The target is a phosphotransferase from Clavibacter michiganensis.

Target sequence: MDRFYPSFPTEAGSILCHNDLSPWNFILRPDGSMCIIDWDGVGWGTREWDLGYAIKTFVGLEPGTGVANNGIRMCIFLDGYRWSGSPDLILSNVLLRTESMRDLLETGKRNNTPPWSRLYDEGHWGYWSDCYDYIASNMEHWRAPLFRRGIE

Starting minibinder: MDVRREFRELAELIKDSPEALEAARILEEKVEKGLKEGLRLTREDYFRYIEIDRTIYREYGDSDDPAVRNAGFFLFYIFAFLILSRR

Every structure and effect described here comes from computation, not measurement.

## Candidate 1

Is there any binding benefit from A80T with L84A? None; the pair is a large predicted liability, and the starting design remains the parent. The binder's loop residue Leu84 rests against target Phe77 and Gly80, while its Ala80 only grazes target Phe58. Shortening the leucine may remove useful hydrophobic contact, but the candidate cannot be placed reliably on the target.

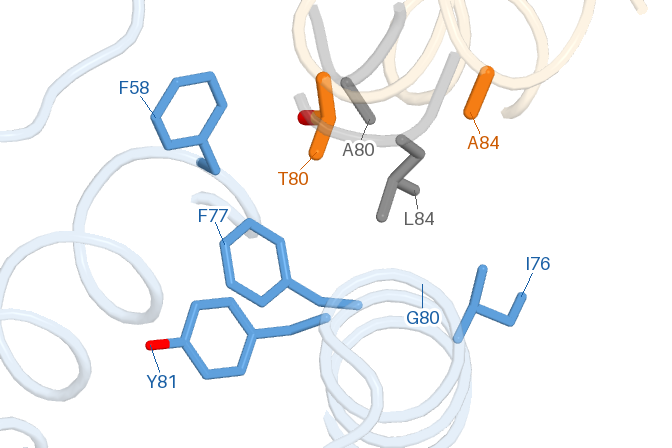
L84A and A80T laid onto the parent's pose near target Phe58, Phe77 and Gly80, with old side chains gray, new ones orange and target residues blue. These views use one predicted model apiece and draw its polar contacts as dashes; a bond that most other predictions lack is treated as absent in the text.

## Candidate 2

How do T55V, E59N, F79M and A80T look for binding? Promising: predicted binding improves, and this becomes the parent. In binder helix 4, Met79 keeps the contact with target Pro23, and Thr80 settles against target Phe58. Binder Phe81 newly meets target Pro23, Phe26 and Met34, while binder positions 55 and 59 make no lasting contact. Fuller hydrophobic packing may explain the gain, though no swap is isolated.

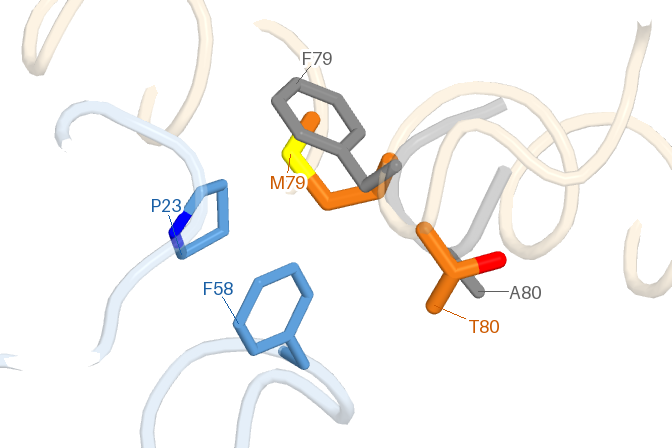
F79M and A80T beside target Pro23 and Phe58.

## Candidate 3

Should L39V and L41H go into affinity maturation? No; they seem to undermine predicted binding severely. Binder Leu39 lies against target Leu28, and their backbones share a hydrogen bond. Valine loses both interactions, while binder position 41 stays peripheral. Binder Phe81 also loses its packing, so the damage may extend beyond this loop.

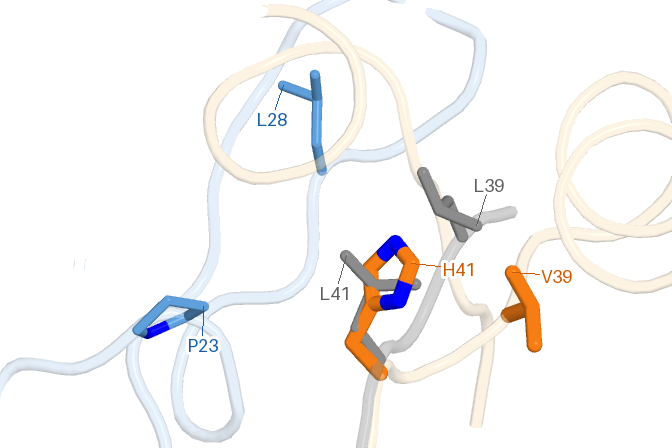
L39V and L41H near target Pro23 and Leu28.

## Candidate 4

Does binding benefit from E37L with I50S? No, the predicted cost is large. Ile50, in binder helix 3, covers target Gly60, Glu62 and Thr65, whereas binder Glu37 only brushes target Pro30. Small, polar serine probably cannot fill the isoleucine's space, though there is no dependable pose to check.

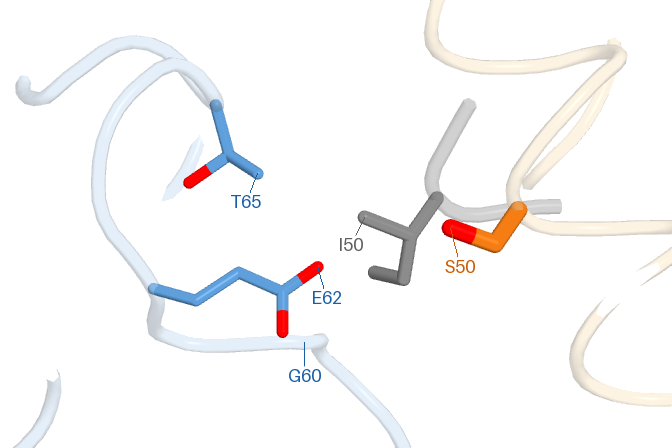
I50S with target Gly60, Glu62 and Thr65.

## Candidate 5

What is the binding outlook for Y49L with Y57N? Good: modelled binding improves, and both swaps enter the parent. Binder Asn57 keeps the tyrosine's contacts with target Thr65 and Gly66 and adds a hydrogen bond to the target's Gly64 backbone. Binder Leu49 gives up hydrogen bonds to target Val59 and Arg73 and leaves the interface, so those bonds appear dispensable.

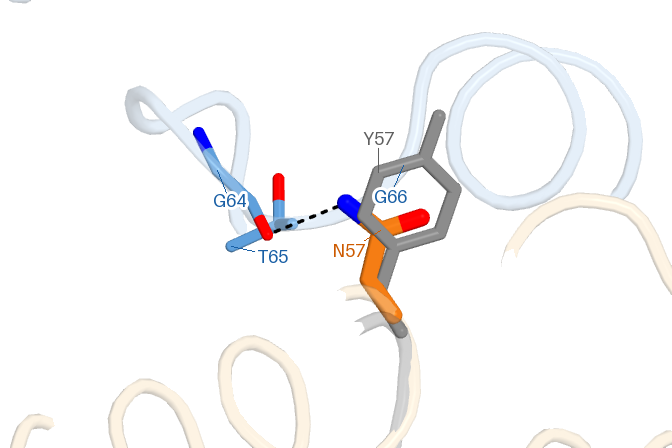
Y57N beside target Gly64, Thr65 and Gly66.

## Candidate 6

Are L39E, R54F, L75I and F81R worth carrying forward? No; computed binding falls sharply, and no reliable pose emerges. Binder Arg54 forms a salt bridge with target Glu62 that phenylalanine cannot make. F81R brings charge to the target's hydrophobic Pro23, Phe26, Leu28 and Phe58. Either could hurt, as could changing binder Leu39, backbone-bonded to target Leu28, or the binder's peripheral Leu75.

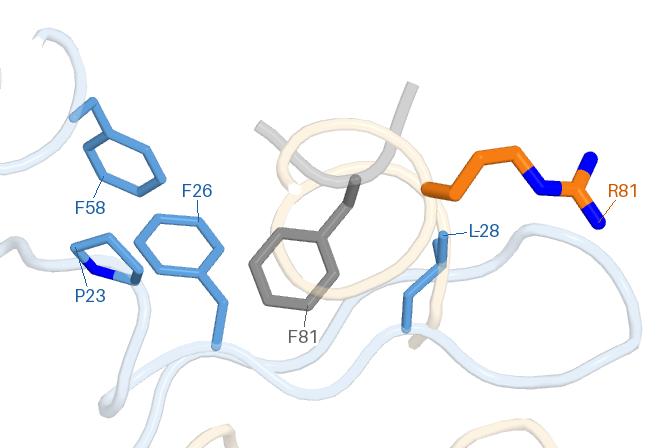
F81R laid onto the parent's pose among target Pro23, Phe26, Leu28 and Phe58.

## Candidate 7

Is there any binding gain from R40Y with F76E? None; they are a major predicted liability. Binder Tyr40 keeps the contact with target Ile27 and adds a hydrogen bond to the target's Trp24 backbone. Binder Phe76 lies across target Arg73 and Ile76, but glutamate retains only the arginine. This site may need a nonpolar surface more than an opposite charge.

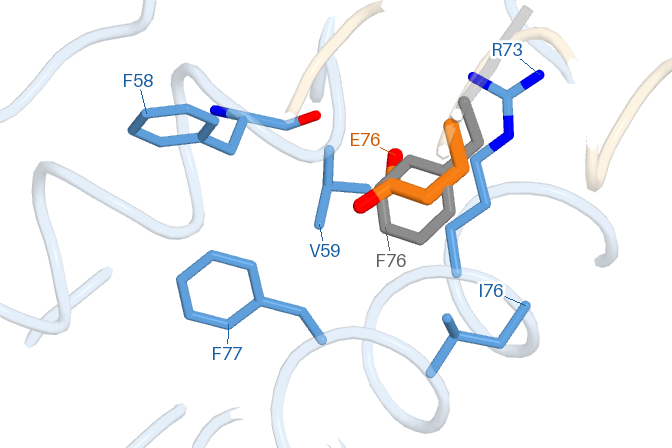
F76E near target Val59, Arg73, Ile76 and Phe77.

## Candidate 8

How do G38E, R43N, F47H and L84Y look for binding? Poor; predicted binding deteriorates greatly. Binder positions 43, 47 and 84 lose their hold on target Trp24, Tyr127 and Leu28, respectively, and binder position 38 loses its faint contacts. The whole binder shifts, so blame cannot be assigned to one swap.

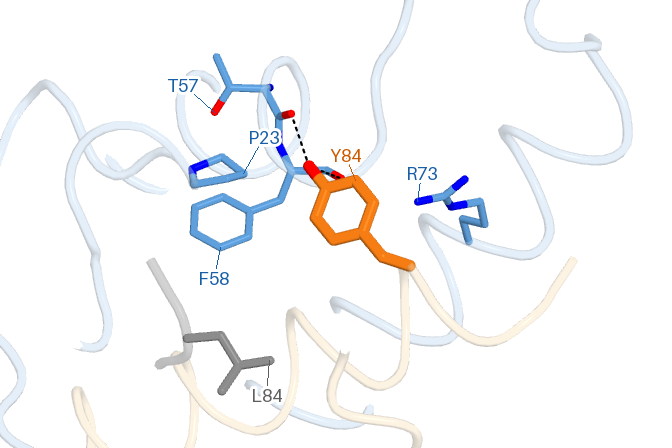
L84Y near target Pro23, Thr57 and Phe58, with the parent laid onto the new pose.

## Candidate 9

Do D53E and F76V belong in affinity maturation? No; they are expected to weaken binding greatly. Binder Glu53 preserves the aspartate's salt bridge to target Arg73 and adds a hydrogen bond to target Asn69. Binder Val76 still touches target Arg73 and Ile76, but probably covers them less fully than a ring. Binder Thr80 and Leu84 also lose packing.

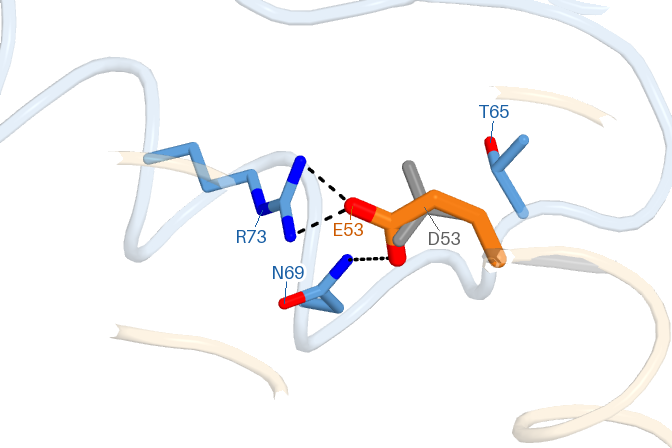
D53E with target Thr65, Asn69 and Arg73.

## Candidate 10

Is there any binding benefit from K36M with N57Y? Neither benefit nor harm is predicted, and the parent stays. Binder Tyr57 loses the asparagine's hydrogen bond but still lies along target Gly64, Thr65 and Gly66, suggesting that bond is optional. Binder position 36 hardly reaches target Pro30 with either side chain.

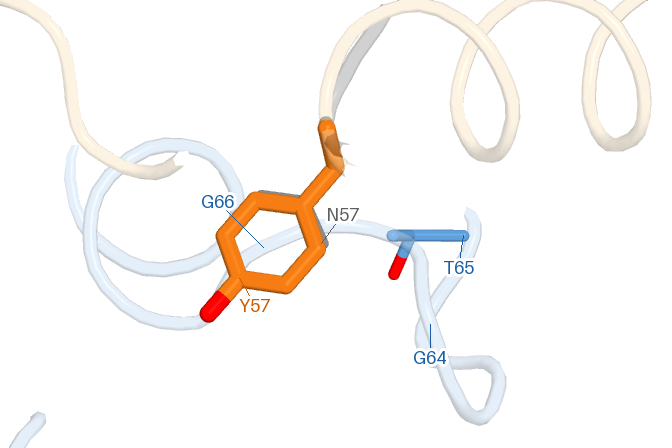
N57Y beside target Gly64, Thr65 and Gly66.

## Candidate 11

How does binding fare with D62F and F73Y? Unremarkably: it is predicted to be about the same, and neither swap is kept. The binder's loop residue Phe62 retains target Ala68 and gains target Ile72. Binder Tyr73 releases that same isoleucine while keeping target Ile76, so the changes may offset each other.

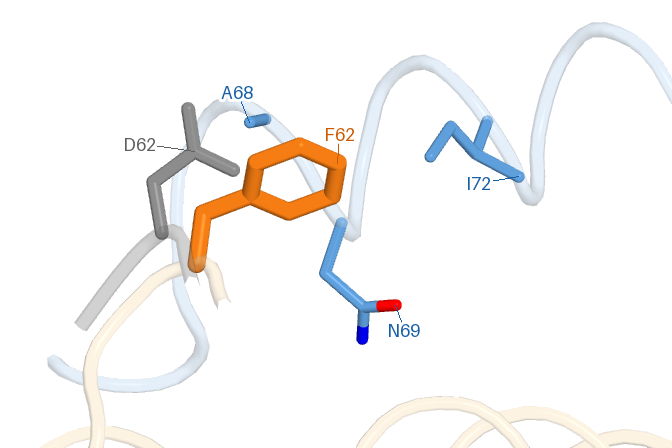
D62F near target Ala68, Asn69 and Ile72.

## Candidate 12

Should R40Y and F76L advance? No; they seem to undermine modelled binding badly. Binder Tyr40 again bonds to the target's Trp24 backbone, and binder Leu76 still meets target Arg73 and Ile76, so these contacts explain little. Glutamate, valine and leucine at binder position 76 all accompany large losses, hinting that the ring matters, although each comes with another swap.

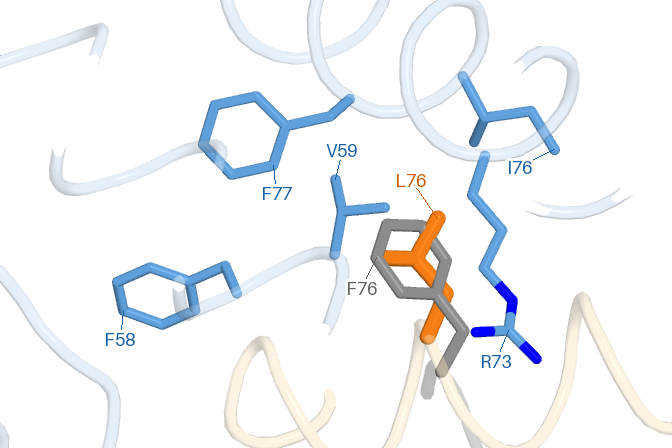
F76L near target Val59, Arg73, Ile76 and Phe77.

## Candidate 13

Does binding gain anything from D53V with M79L? Nothing; the predicted penalty is heavy, and the binder's placement becomes uncertain. Valine cannot reproduce binder Asp53's salt bridge to target Arg73. Branched leucine may also fit target Pro23 and Phe58 less well than the binder's flexible Met79.

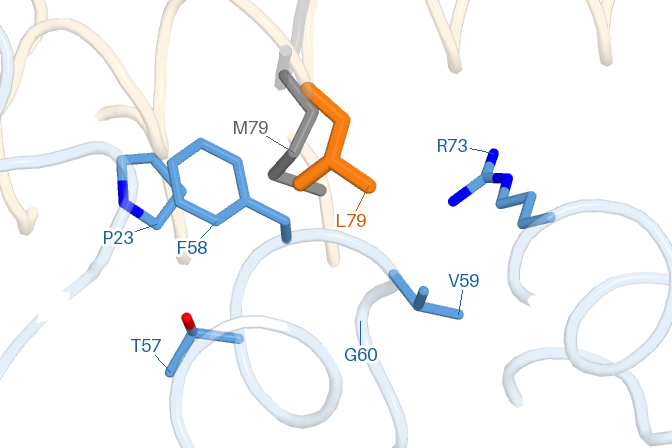
M79L laid onto the parent's pose near target Pro23, Thr57 and Phe58.

## Candidate 14

How do E37S, L39I, N57T and R87M look for binding? Poor; predicted binding declines. Binder Ile39 keeps the backbone bond to target Leu28, and binder Thr57 moves its hydrogen bond from the target's Gly64 backbone to that of Thr65. Binder Met87 picks up target Gly80, while binder Ser37 stays marginal. These contacts give no clear reason for the decline.

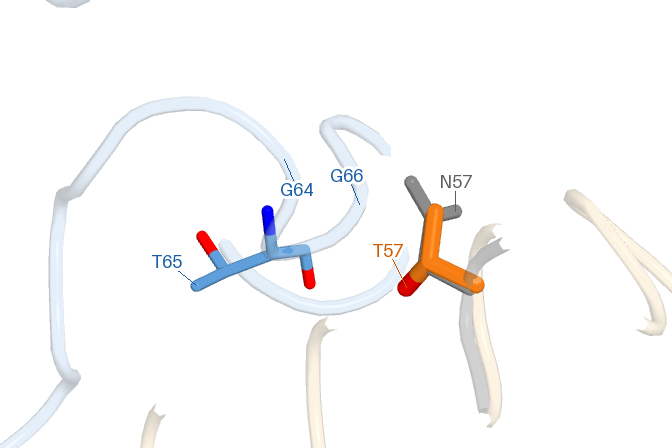
N57T beside target Gly64, Thr65 and Gly66.

## Candidate 15

Should N57H and G72N go into affinity maturation? Yes; they seem to boost predicted binding, and this becomes the parent. Binder His57 lies along target Gly64, Thr65 and Gly66 without the earlier hydrogen bond. Asn72, in binder helix 4, keeps its backbone bond to target Arg73 and reaches target Asn69, which glycine does not. Binder Leu39 and Phe76 gain packing as Thr80 and Leu84 lose some, leaving the source of the benefit unresolved.

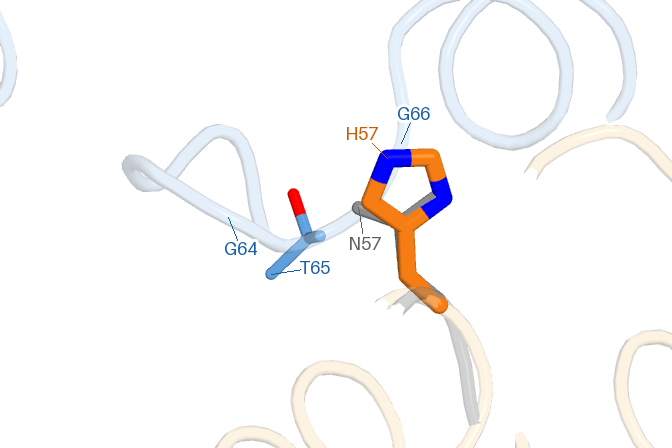
N57H beside target Gly64, Thr65 and Gly66.

## Candidate 16

Is there any binding benefit from Y46Q with N72L? None; a large loss is predicted, with no trustworthy pose. Binder Tyr46 nestles against target Trp24 and Thr57 and hydrogen-bonds to target Glu62, a double role that glutamine probably cannot fill. Leucine at binder position 72 may also suit the target's polar Asn69 poorly.

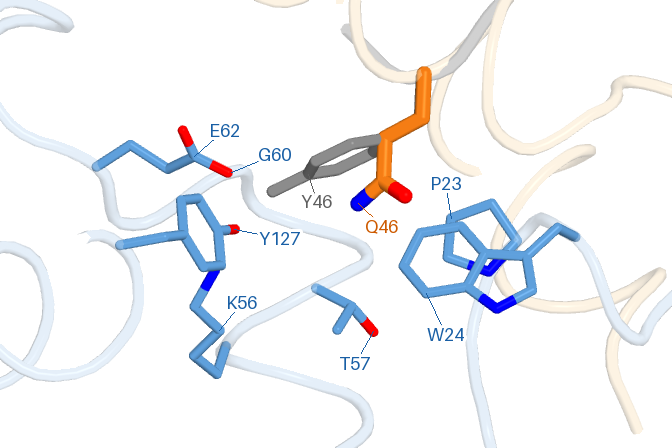
Y46Q laid onto the parent's pose near target Trp24, Thr57 and Glu62.

## Candidate 17

What is the binding outlook for L39A with M79N? Unfavorable: computed binding weakens. Binder Ala39 keeps the backbone bond to target Leu28 but loses the side-chain packing. Binder Asn79 adds hydrogen bonds to the backbone of target Thr57 and Phe58, yet binder Phe81 leaves target Pro23, Phe26 and Met34. The new polar bonds apparently do not repay the lost hydrophobic contact.

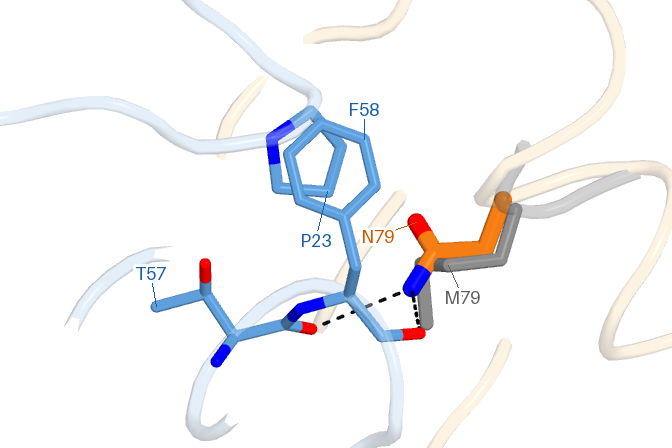
M79N with target Pro23, Thr57 and Phe58.

## Candidate 18

Are L49Y and M79F worth taking forward? No; they are predicted to weaken binding severely. Binder Tyr49 re-enters the interface, hydrogen-bonding to target Phe58, Val59 and Arg73. However, binder Phe79 loses target Phe58, binder Phe81 loses target Pro23, and the binder moves. The two bulky rings may crowd this region.

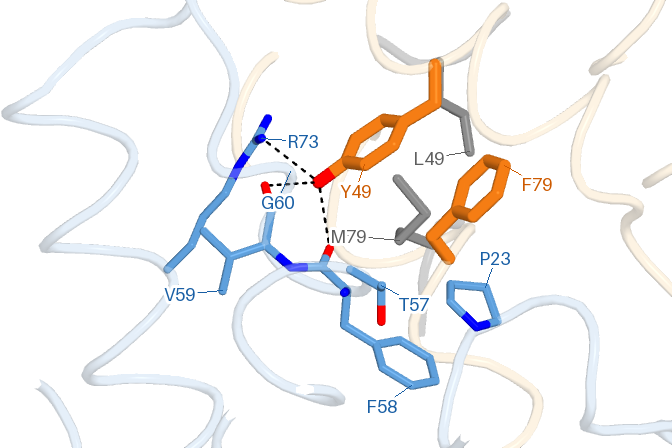
L49Y and M79F near target Pro23, Phe58, Val59 and Arg73.

## What the predictions favor

Candidate 15 is the best design, with far better predicted binding than the start. It carries Y49L, T55V, Y57H, E59N, G72N, F79M and A80T.

Final sequence: MDVRREFRELAELIKDSPEALEAARILEEKVEKGLKEGLRLTREDYFRLIEIDRVIHRNYGDSDDPAVRNANFFLFYIMTFLILSRR

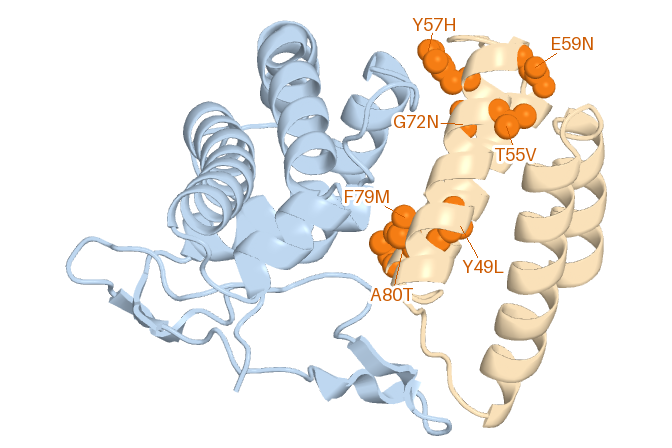
The final complex, with the target pale blue, the binder pale orange and side chains that differ from the start as orange spheres.

Because swaps always come in groups, preferences at single positions are inferences. The predictions favor hydrophobic coverage: binder Phe81 and a flexible Met79 on the target patch around Pro23 and Phe58, binder Phe76 across target Arg73 and Ile76, and binder Leu39 both packed and backbone-bonded to target Leu28.

Along binder helix 3, they favor an aromatic Tyr46 and a nonpolar Ile50, with acidic Asp53 and basic Arg54 pairing with target Arg73 and Glu62, respectively. Binder position 57 accepts histidine, asparagine or tyrosine against the target's Gly64 loop, and a polar Asn72 on the binder appears to suit target Asn69.

The predictions discourage shrinking the packing residues, putting charge at binder positions 76 or 81, and restoring rings at binder positions 49 and 79 together. They also warn against trading packing for hydrogen bonds, since several candidates add such bonds and still fare worse.